# Reading an Acidic Helical Face: A Nanobody Against a DUF5082 Domain Protein

The target is a DUF5082 domain-containing protein from Butyrivibrio, shown here as a sequence that may be one domain of it. The binder is a nanobody, a single antibody domain that contacts its target mainly through three loops, CDR1, CDR2 and CDR3. Residues in both chains are numbered sequentially from the first one shown.

Target sequence: MGRHSEIHELEREIARCEEELRVLDSKERIIRRLQAEIADEVETPVKSYDMTLADGFRGTLESNAEDMKSQIYSETRRAQDHTSEFLSDMARARERIREHIEKCQRRIDHLWAEIEAESRNNAM

Starting binder sequence: DVQLQASGGGSVQAGGSLRLSCVASQNIESVHRMGWYRQVPGSQRERVALISPAYESVAGSVEGRFTISRDNAKNSIYLQMNNLKPEDSAVYYCRAIDEYEYWGQGTQVTVSS

Computed backbone of the complex, before any changes:
């Protein structure tokens, strides 16, 4: 494979990697926005100080409602923890892609240095 | 034809700072990868920094001291050079990476002890 042909192939590989980085960035923004919306809608309780609530005869309904709130809150936090782990996985994938791009670029730099050296020798 | 104009070089004492600018004659959104290279007479060109829309890097020798940035609205990339050292003295060239063969005019950076 000629040097110019190898450079072209490496540049296509870098372009593929950069597209993967753009996709990861886009997905991360969406996931973080959704996390924030869920946190706001679940972890921001609607408080009522309505004194019309009678104690005693409504106790069973209020207890069931508190149990459901507690369960929703617990499951929401569990899902948010899994999402945070997924975001961490995305960060590691992004780093591996950046390392691959750097490796490809070092090879490109080396190939251009060889091409330039040959051009100088041929001009002599 | 994309033409690149580098500027911002000059003389500075060790420990000082400079900011290099590179303005493109055309919309840089269509030139995906750009960078800064430097050359001391008699040596090969050395890659200093690269930037694309999704990726940026600097060479290990300048990590923590140099920062590359991009302003699409001004069709420009920049190299912020802090804590300069005498070994950073060189002619600095701005390049679209895929148009490597033509360097154009560079900007001289001289760092004195």
């Amino acid at each position: 494979m000629g040097r110019h042909s190898e450079i072209h192939e490496l540049e296509r590989e870098i372009a593929r990697c950069e597209e993967e980085l753009r996709v990861l960035d886009s997905k991360e923004r969406i996931i973080r926005r959704l996390q924030a919306e869920i946190a706001d809608e679940v972890e921001t309780p609607v408080k009522s100080y309505d004194m019309t609530l009678a104690d005693g005869f409504r106790g069973t309904l209020e207890s069931n409602a508190e149990d459901m709130k507690s369960q929703i809150y617990s499951e929401t936090r569990r899902a948010q923890d899994h999402t945070s782990e997924f975001l961490s996985d995305m960060a590691r994938a992004r780093e591996r892609i950046r390392e691959h791009i750097e490796k490809c670029q070092r090879r490109i730099d080396h190939l251009w240095a060889e091409i330039e050296a040959e051009s100088r020798n041929n001009a002599m | 034809d994309v033409q690149l104009q580098a500027s911002g070089g000059g003389s500075v004492q060790a420990g000082g700072s400079l900011r290099l600018s590179c303005v493109a004659s055309q919309n840089i959104e269509s030139v995906h990868r750009m960078g800064w290279y430097r050359q001391v007479p008699g040596s090969q060109r050395e890659r200093v920094a690269l930037i694309s829309p999704a990726y940026e890097s600097v060479a290990g020798s300048v990590e923590g001291r140099f920062t590359i940035s991009r302003d699409n609205a001004k069709n420009s990339i920049y190299l912020q050079m802090n804590n300069l050292k005498p070994e950073d003295s060189a002619v600095y060239y701005c390049r679209a990476i895929d148009e490597y063969e033509y360097w154009g005019q560079g900007t001289q950076v001289t760092v004195s002890s």

Structures and outcomes alike are computed: each complex is a predicted structure, judged at its interface, and nothing here is measured.

## The site

The binder faces two helical stretches of the target. One carries Glu11, Ile14, Glu18, Leu21, Arg22 and Asp25; the other runs from Arg98 to Ala113 and includes Ile101, Glu102, Gln105, Arg106, Ile108, Asp109 and Trp112. Acidic side chains dominate, with greasy residues between them and a few arginines at intervals. In the starting model the binder answers with arginines: Arg33 in CDR1 pairs with target Glu11, and framework Arg47 pairs with target Glu102 and Asp109. Leu50 in CDR2 packs against target Gln105, and Tyr55 packs against target Arg98 and Ile101.

## Glutamate 101 to glutamine

Glu101 lies in CDR3 and makes no steady contact with the target in the starting design. The change keeps the side chain's approximate size and polarity but removes its negative charge.

As a variant of the starting design, glutamate 101 to glutamine is predicted to be a stronger binder of the target, and it becomes the best design so far. Gln101 now packs against target Trp112, and binder Arg95 forms a salt bridge with target Asp109, while framework Arg45 loses its salt bridge with target Glu116. A likely reason is that a neutral side chain sits more easily than an acid beside this acidic surface.

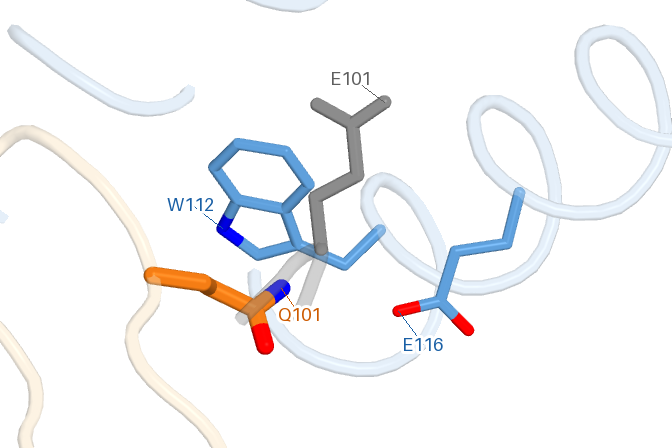
Close-up of glutamate 101 to glutamine near target Trp112 and Glu116, with the old side chain in gray, the new one in orange, the target's residues in blue, and the old binder laid onto the new pose. Dashes in these pictures mark polar contacts in a single prediction; only those that persist from model to model count as bonds in the text.

## Leucine 50 to serine, arginine 95 to tyrosine

Leu50 in CDR2 packs against target Gln105. Arg95, at the start of CDR3, holds the salt bridge with target Asp109. This variant shortens the first to a small polar residue and replaces the second with an uncharged aromatic one.

In this model, the pair of changes appears to leave the binder much worse at binding the target, so the best design so far stands. The prediction settles on no reliable placement, which leaves no new contacts to read. Losing a positive charge opposite Asp109 and a greasy side chain beside Gln105 would both fit the result, but the two effects cannot be separated.

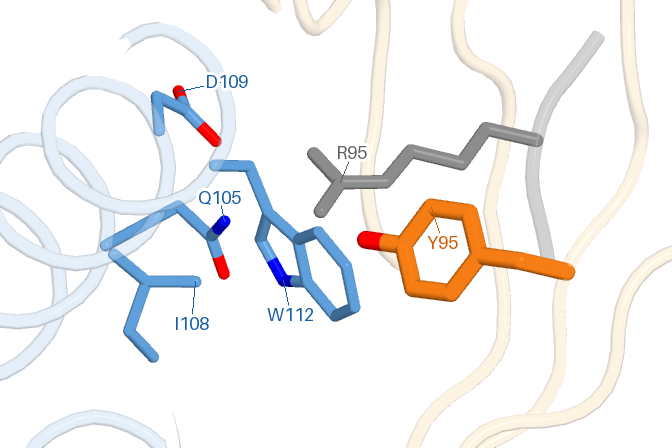
Close-up of arginine 95 to tyrosine, with target Gln105, Ile108, Asp109 and Trp112.

## Serine 52 to asparagine, aspartate 98 to histidine

Ser52 in CDR2 hydrogen-bonds to target Glu18. Asp98 in CDR3 comes only marginally near target Glu11. Asparagine is bulkier than serine but still polar; histidine removes the acid.

The predicted effect on target engagement is a large reduction relative to the best design so far, which is kept. Again the model finds no dependable pose. The earlier contacts do not explain so large a drop, since asparagine can still hydrogen-bond and the lost acid faced another acid. Which change matters more is unknown.

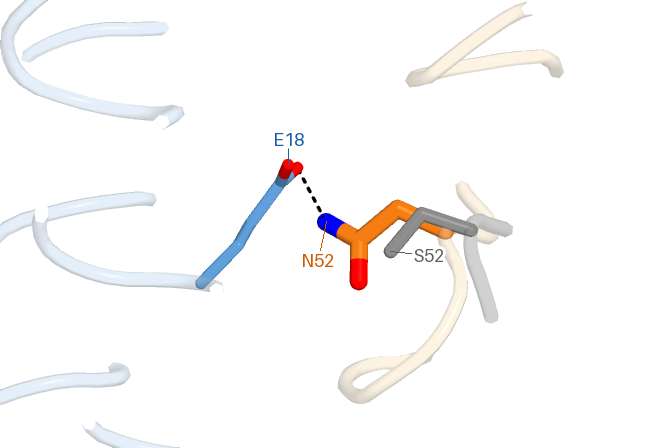
Close-up of serine 52 to asparagine, with target Glu18.

## Arginine 33 to tryptophan, serine 52 to glycine

Arg33 in CDR1 hydrogen-bonds to target Gln105 and, in the starting model, also pairs with target Glu11 and packs on target Ile14. Tryptophan offers bulk without charge. Glycine at 52 removes the side chain that hydrogen-bonds to target Glu18.

This variant behaves, in prediction, as a badly compromised binder, and the best design so far is unchanged. With no trustworthy placement, there are no replacement contacts to describe. The loss of a positive charge facing Glu11 is a plausible contributor, although the glycine change arrives with it and may share the blame.

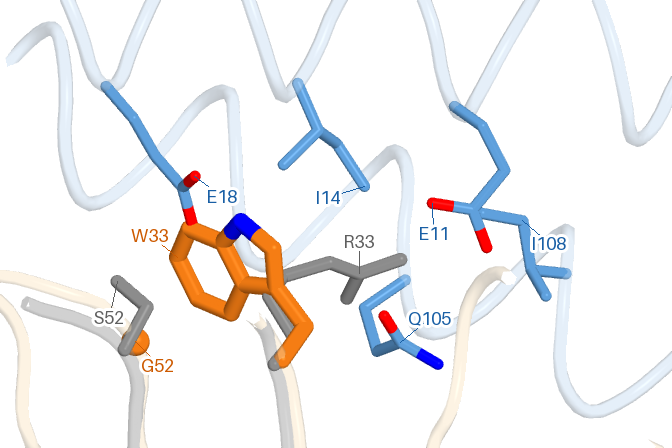
Close-up of arginine 33 to tryptophan and serine 52 to glycine, with target Glu11, Ile14, Glu18, Gln105 and Ile108, the variant laid onto the earlier design's pose.

## Alanine 54 to tyrosine, serine 57 to leucine

Both positions lie in CDR2. Ala54 packs lightly against target Glu18 and Arg22, and Ser57 makes only slight contact with target Glu102. The variant puts a large aromatic residue at the first and a greasy one at the second.

The reading here is a probable gain in predicted affinity, and this variant becomes the best design so far. Tyr54 reaches target Leu21 as well as Glu18 and Arg22, and Leu57 packs on target Glu102. Neighboring Tyr55 gains a hydrogen bond to target Glu18, while Ser52 gives up its own. The larger side chains probably cover more of the helical face, though the model does not divide the credit between them.

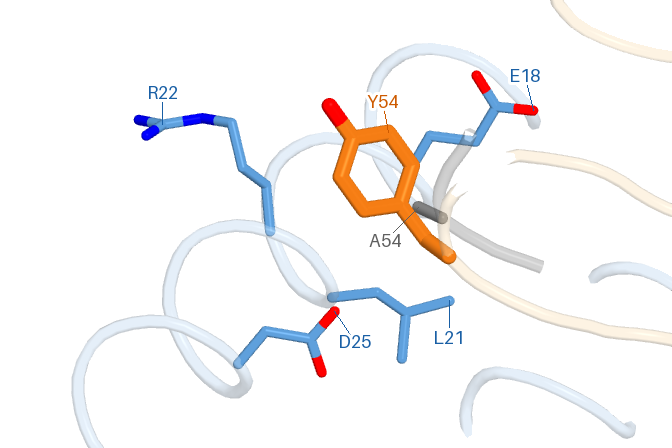
Close-up of alanine 54 to tyrosine, with target Glu18, Leu21, Arg22 and Asp25.

## Arginine 33 to lysine, tyrosine 54 to alanine

Arg33 now packs on target Ile14 and hydrogen-bonds to target Gln105. Tyr54 packs on target Glu18, Leu21 and Arg22. Lysine keeps the positive charge at 33, while alanine returns position 54 to its starting residue.

Given these changes, the variant is expected to fall short of the best design so far, which is retained. Lys33 forms a salt bridge with target Glu11 and keeps the bond to Gln105, but loses the packing on Ile14. Ala54 touches only Glu18. Reduced packing at both positions is a reasonable inference, with neither change singled out.

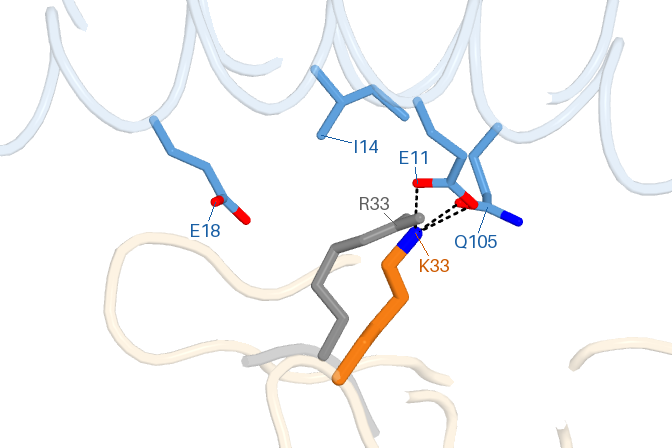
Close-up of arginine 33 to lysine, with target Glu11, Ile14, Glu18 and Gln105.

## Tyrosine 54 to glycine, tyrosine 100 to glycine

Tyr54 has the same three target neighbors as before. Tyr100 in CDR3 has no steady target contact in the best design so far. Both lose their whole side chains.

As a variant of the best design so far, this one is predicted to be an equally effective binder, and it is not carried forward. Gly54 loses the packing, but its backbone hydrogen-bonds to target Arg94. Ser52 regains its bond to target Glu18, and the backbone of Glu56 bonds to target Arg98. These polar contacts may offset the lost aromatic surface, so Tyr54 looks useful rather than indispensable.

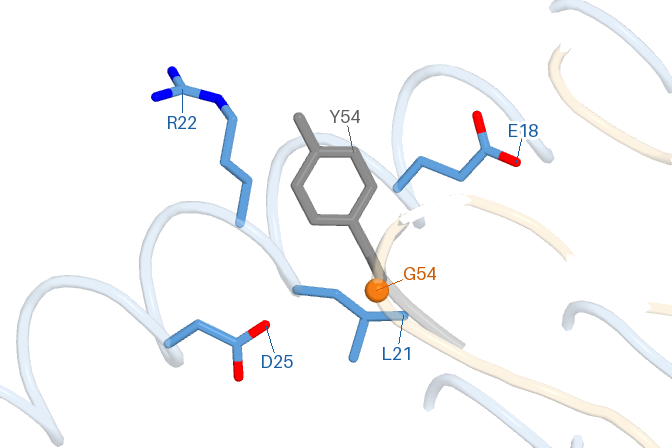
Close-up of tyrosine 54 to glycine, with target Glu18, Leu21, Arg22 and Asp25.

## Leucine 57 to phenylalanine, tyrosine 100 to asparagine

Leu57 packs on target Glu102, and Tyr100 remains free of steady target contact. The variant enlarges the first residue and makes the second smaller and more polar.

In this model, the two changes appear to leave the binder no better or worse at binding the target, and the best design so far stays in place. Phe57 spreads over target Arg98, Ile101 and Glu102, and Gln101 hydrogen-bonds to target Glu116. Against that, Arg45 loses its salt bridge with Glu116, and Tyr55 no longer packs on target Leu21. Gains and losses probably balance.

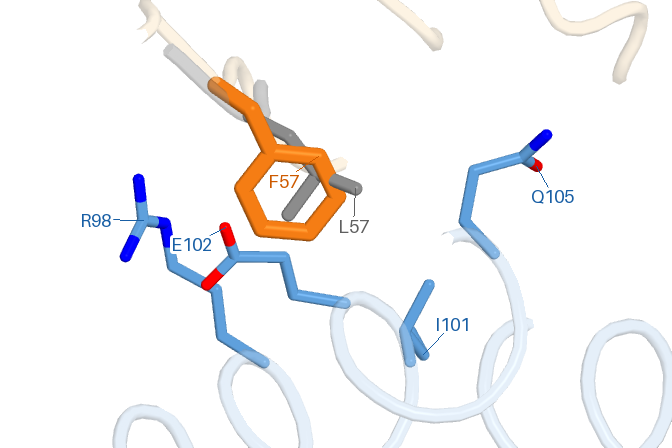
Close-up of leucine 57 to phenylalanine, with target Arg98, Ile101, Glu102 and Gln105.

## Tyrosine 100 to isoleucine

This change stands alone. Tyr100 has no steady target contact, and isoleucine replaces its aromatic ring with a smaller, purely greasy side chain.

The predicted effect on target engagement is comparable to the best design so far, which does not change. Ile100 also finds no steady partner; the one contact lost is the salt bridge between Arg45 and target Glu116. The simplest inference is that a side chain that does not touch the target can vary with little effect.

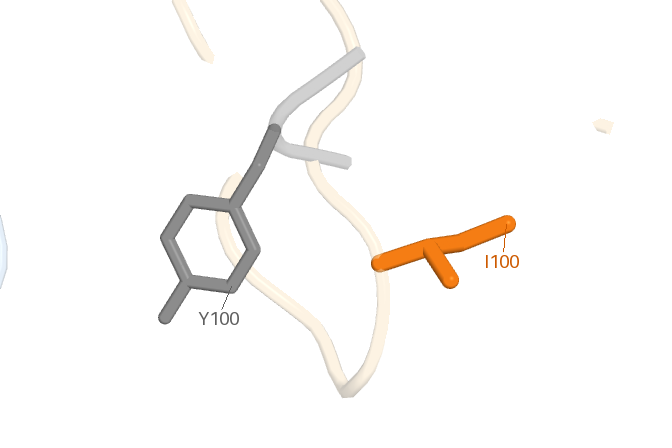
Close-up of tyrosine 100 to isoleucine, with the old binder laid onto the new pose and no target residue close enough to be drawn.

## Leucine 50 to phenylalanine, tyrosine 55 to isoleucine

Leu50 packs on target Gln105. Tyr55 hydrogen-bonds to target Glu18 and packs on Glu18, Leu21 and Ile101. The variant exchanges an aliphatic residue for an aromatic one at 50, and the reverse at 55.

By prediction, this variant behaves as a binder equivalent to the best design so far, which is kept. It does so from a different pose: Phe50 packs on target Ala113, and Ile55 on target Arg106, Asp109 and His110. Because the binder has shifted, the result says little about how either residue would perform in the original arrangement.

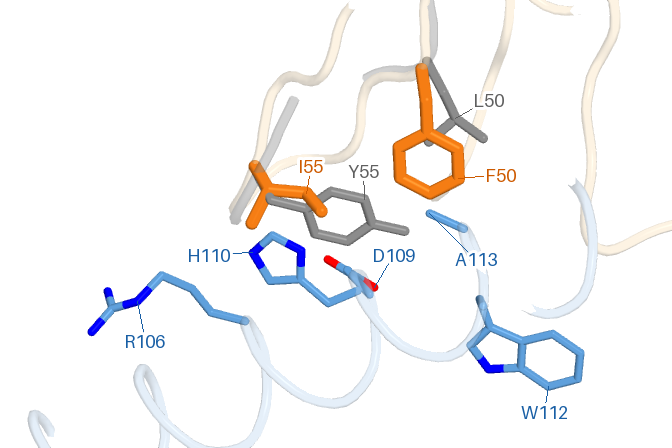
Close-up of tyrosine 55 to isoleucine and leucine 50 to phenylalanine, with target Arg106, Asp109, His110, Trp112 and Ala113, the old binder laid onto the new pose.

## Glutamate 56 to isoleucine, leucine 57 to phenylalanine

Glu56 in CDR2 has only a slight contact with target Arg98, and Leu57 packs on target Glu102. The variant trades an acid for a greasy residue and enlarges its neighbor.

The likely reading is a loss in predicted affinity, and the best design so far remains. Ile56 has no steady contact, and Phe57 still packs on Glu102. Nearby, Tyr54 loses its packing on target Glu18 and Tyr55 its hydrogen bond to the same residue. Those losses fit the weaker result, but why the changes cause them is not evident.

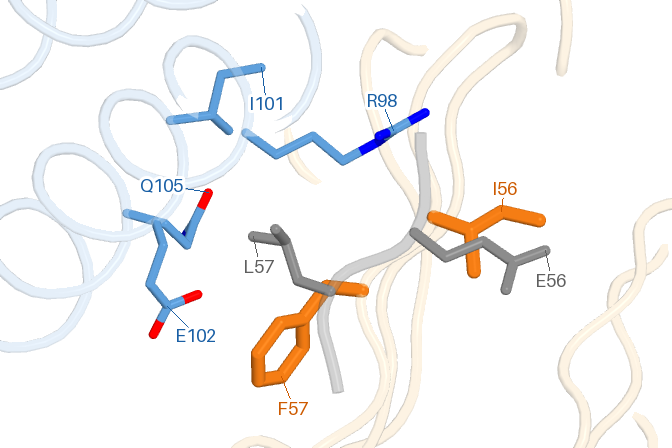
Close-up of leucine 57 to phenylalanine and glutamate 56 to isoleucine, with target Arg98, Ile101, Glu102 and Gln105.

## Tyrosine 55 to phenylalanine

Tyr55 hydrogen-bonds to target Glu18 and packs on Glu18, Leu21 and Ile101. Phenylalanine keeps the ring and removes only the hydroxyl group.

Given this single change, the variant is expected to fall far short of the best design so far, which is unchanged. The model gives no reliable pose. The hydroxyl is all that differs, so its polar contact with Glu18 is the natural suspect, although so large a drop is more than one lost bond readily explains.

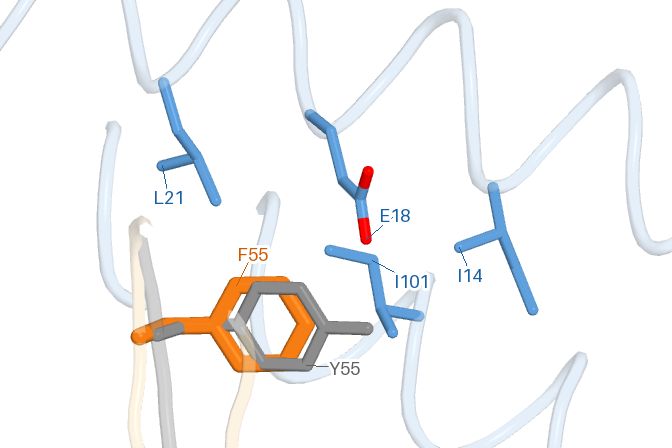
Close-up of tyrosine 55 to phenylalanine, with target Glu18, Leu21, Ile14 and Ile101, the variant laid onto the earlier design's pose.

## Proline 53 to lysine, glutamate 56 to isoleucine

Pro53 in CDR2 has no steady target contact, and Glu56 barely meets target Arg98. The variant adds a positive charge at 53 and removes a negative one at 56.

As a variant of the best design so far, this pair is predicted to be a stronger binder of the target, and it takes over as the best design so far. Direct contacts explain little: Lys53 has no steady partner, Ile56 stays marginal, and Leu57 gains packing on target Ile101 while Arg33 and Tyr54 each lose a contact. A more positive CDR2 may suit the acidic surface in general, but the two changes are not separated.

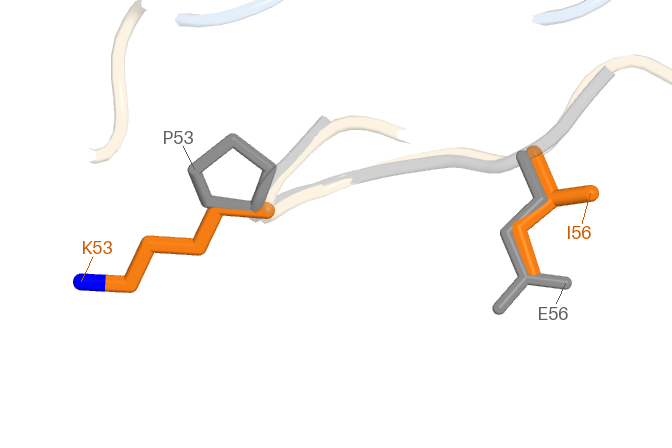
Close-up of glutamate 56 to isoleucine and proline 53 to lysine, with no target residue close enough to be drawn.

## Valine 31 to phenylalanine, serine 52 to glycine

Val31 in CDR1 has no steady target contact, and Ser52 now makes only slight contact with target Glu18. The variant enlarges the first and strips the second of its side chain.

In this model, the changes appear to leave the binder better at binding the target, and the result is the new best design so far. Phe31 still does not touch the target steadily. The backbone of Lys53 now hydrogen-bonds to Glu18, and Tyr54 packs there again, while Tyr55 gives up its hydrogen bond to Glu18. Glycine's small size may let the loop settle closer, but Phe31 could also contribute.

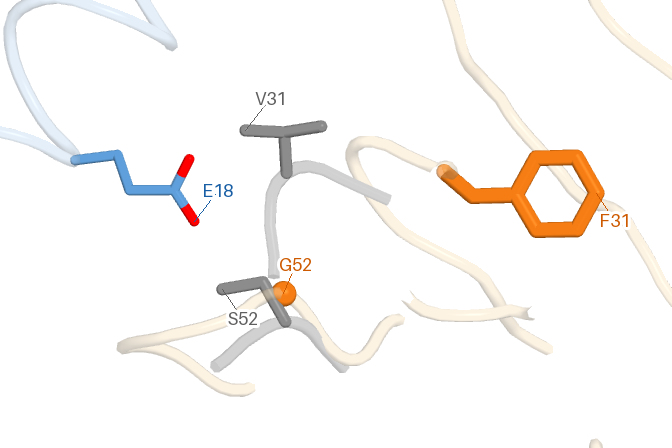
Close-up of serine 52 to glycine and valine 31 to phenylalanine, with target Glu18.

## Glycine 52 to glutamate, isoleucine 56 to arginine

Gly52 sits at the edge of target Glu18, and Ile56 at the edge of target Arg98. The variant places an acid at the first position and a base at the second.

The predicted effect on target engagement is a large reduction relative to the best design so far, which is kept. No dependable pose emerges. Each new charge would lie near a target residue of the same sign, so repulsion is a plausible cause, with the share of each unknown.

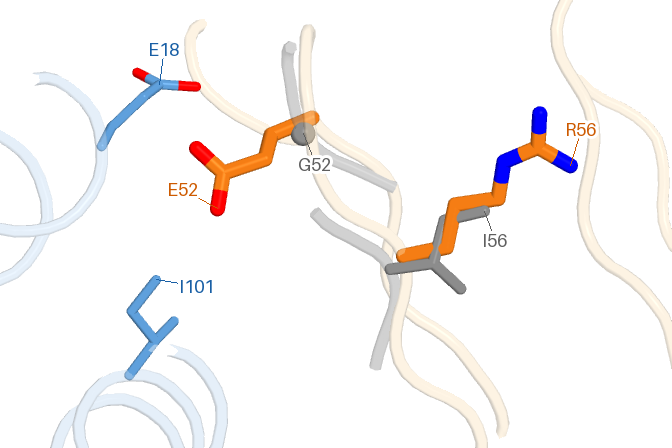
Close-up of glycine 52 to glutamate and isoleucine 56 to arginine, with target Glu18 and Ile101, the variant laid onto the earlier design's pose.

## Isoleucine 56 to phenylalanine, isoleucine 97 to tyrosine

Ile56 still makes slight contact with target Arg98. Ile97 in CDR3 has only marginal contact with target Glu11 and Gln105. Both become aromatic, and tyrosine also brings a hydroxyl group.

The variant behaves, in prediction, as a binder equivalent to the best design so far, and it is not adopted. Tyr97 hydrogen-bonds to target Gln105 and Asp109 and packs on Gln105 and Ile108, but Leu57 loses its packing on target Ile101 and Gln105. The new contacts probably compensate for the old without adding to them.

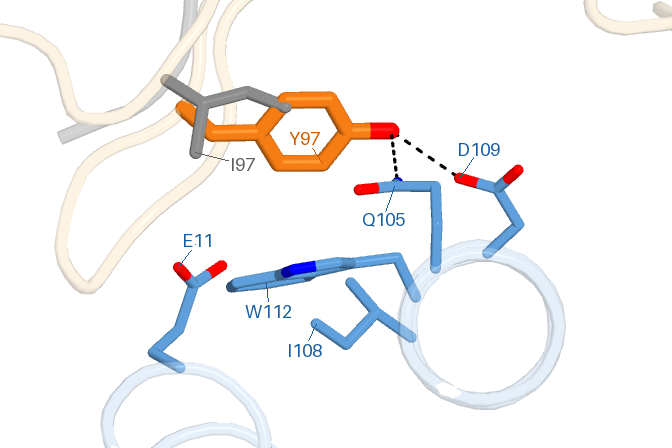
Close-up of isoleucine 97 to tyrosine, with target Glu11, Gln105, Ile108, Asp109 and Trp112.

## The final design

The overall best is the design that gained phenylalanine 31 and glycine 52. It also carries lysine 53, tyrosine 54, isoleucine 56, leucine 57 and glutamine 101, and it is predicted to be a far better binder than the starting design.

Final binder sequence: DVQLQASGGGSVQAGGSLRLSCVASQNIESFHRMGWYRQVPGSQRERVALIGKYYILVAGSVEGRFTISRDNAKNSIYLQMNNLKPEDSAVYYCRAIDEYQYWGQGTQVTVSS

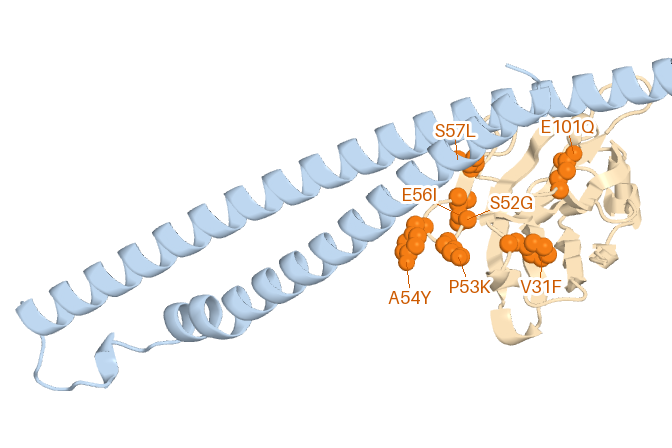
The whole final complex, with the target in pale blue, the binder in pale orange, and the side chains that differ from the start shown as orange spheres.

## What this target wants from a binder

The predictions favor positive charge held against the target's acids. In the final model Arg33 pairs with Glu11, Arg47 with Glu102 and Asp109, and Arg95 with Asp109. Replacing Arg33 with tryptophan or Arg95 with tyrosine accompanies a large predicted loss, though each time with a second change; Arg47 is never varied.

CDR2 supplies the complementary packing. Tyrosine at 55 is the firmest preference in this pose, since removing its hydroxyl alone is predicted to be very costly. Tyrosine at 54 adds contact with Glu18, Leu21 and Arg22, yet glycine there can be tolerated. Position 57 favors a greasy side chain; leucine serves well, and phenylalanine shows no clear advantage. Leucine suits position 50 beside Gln105.

Position 52, close to Glu18, appears to favor a small residue, and an acid there is best avoided. Lysine at 53 and isoleucine at 56 look favorable together, while arginine at 56, facing Arg98, is a doubtful choice. Neutral glutamine at 101, packed on Trp112, is predicted to serve better than glutamate. Position 100 tolerates several residues, which makes it a poor place to seek gains but a freer one for other needs.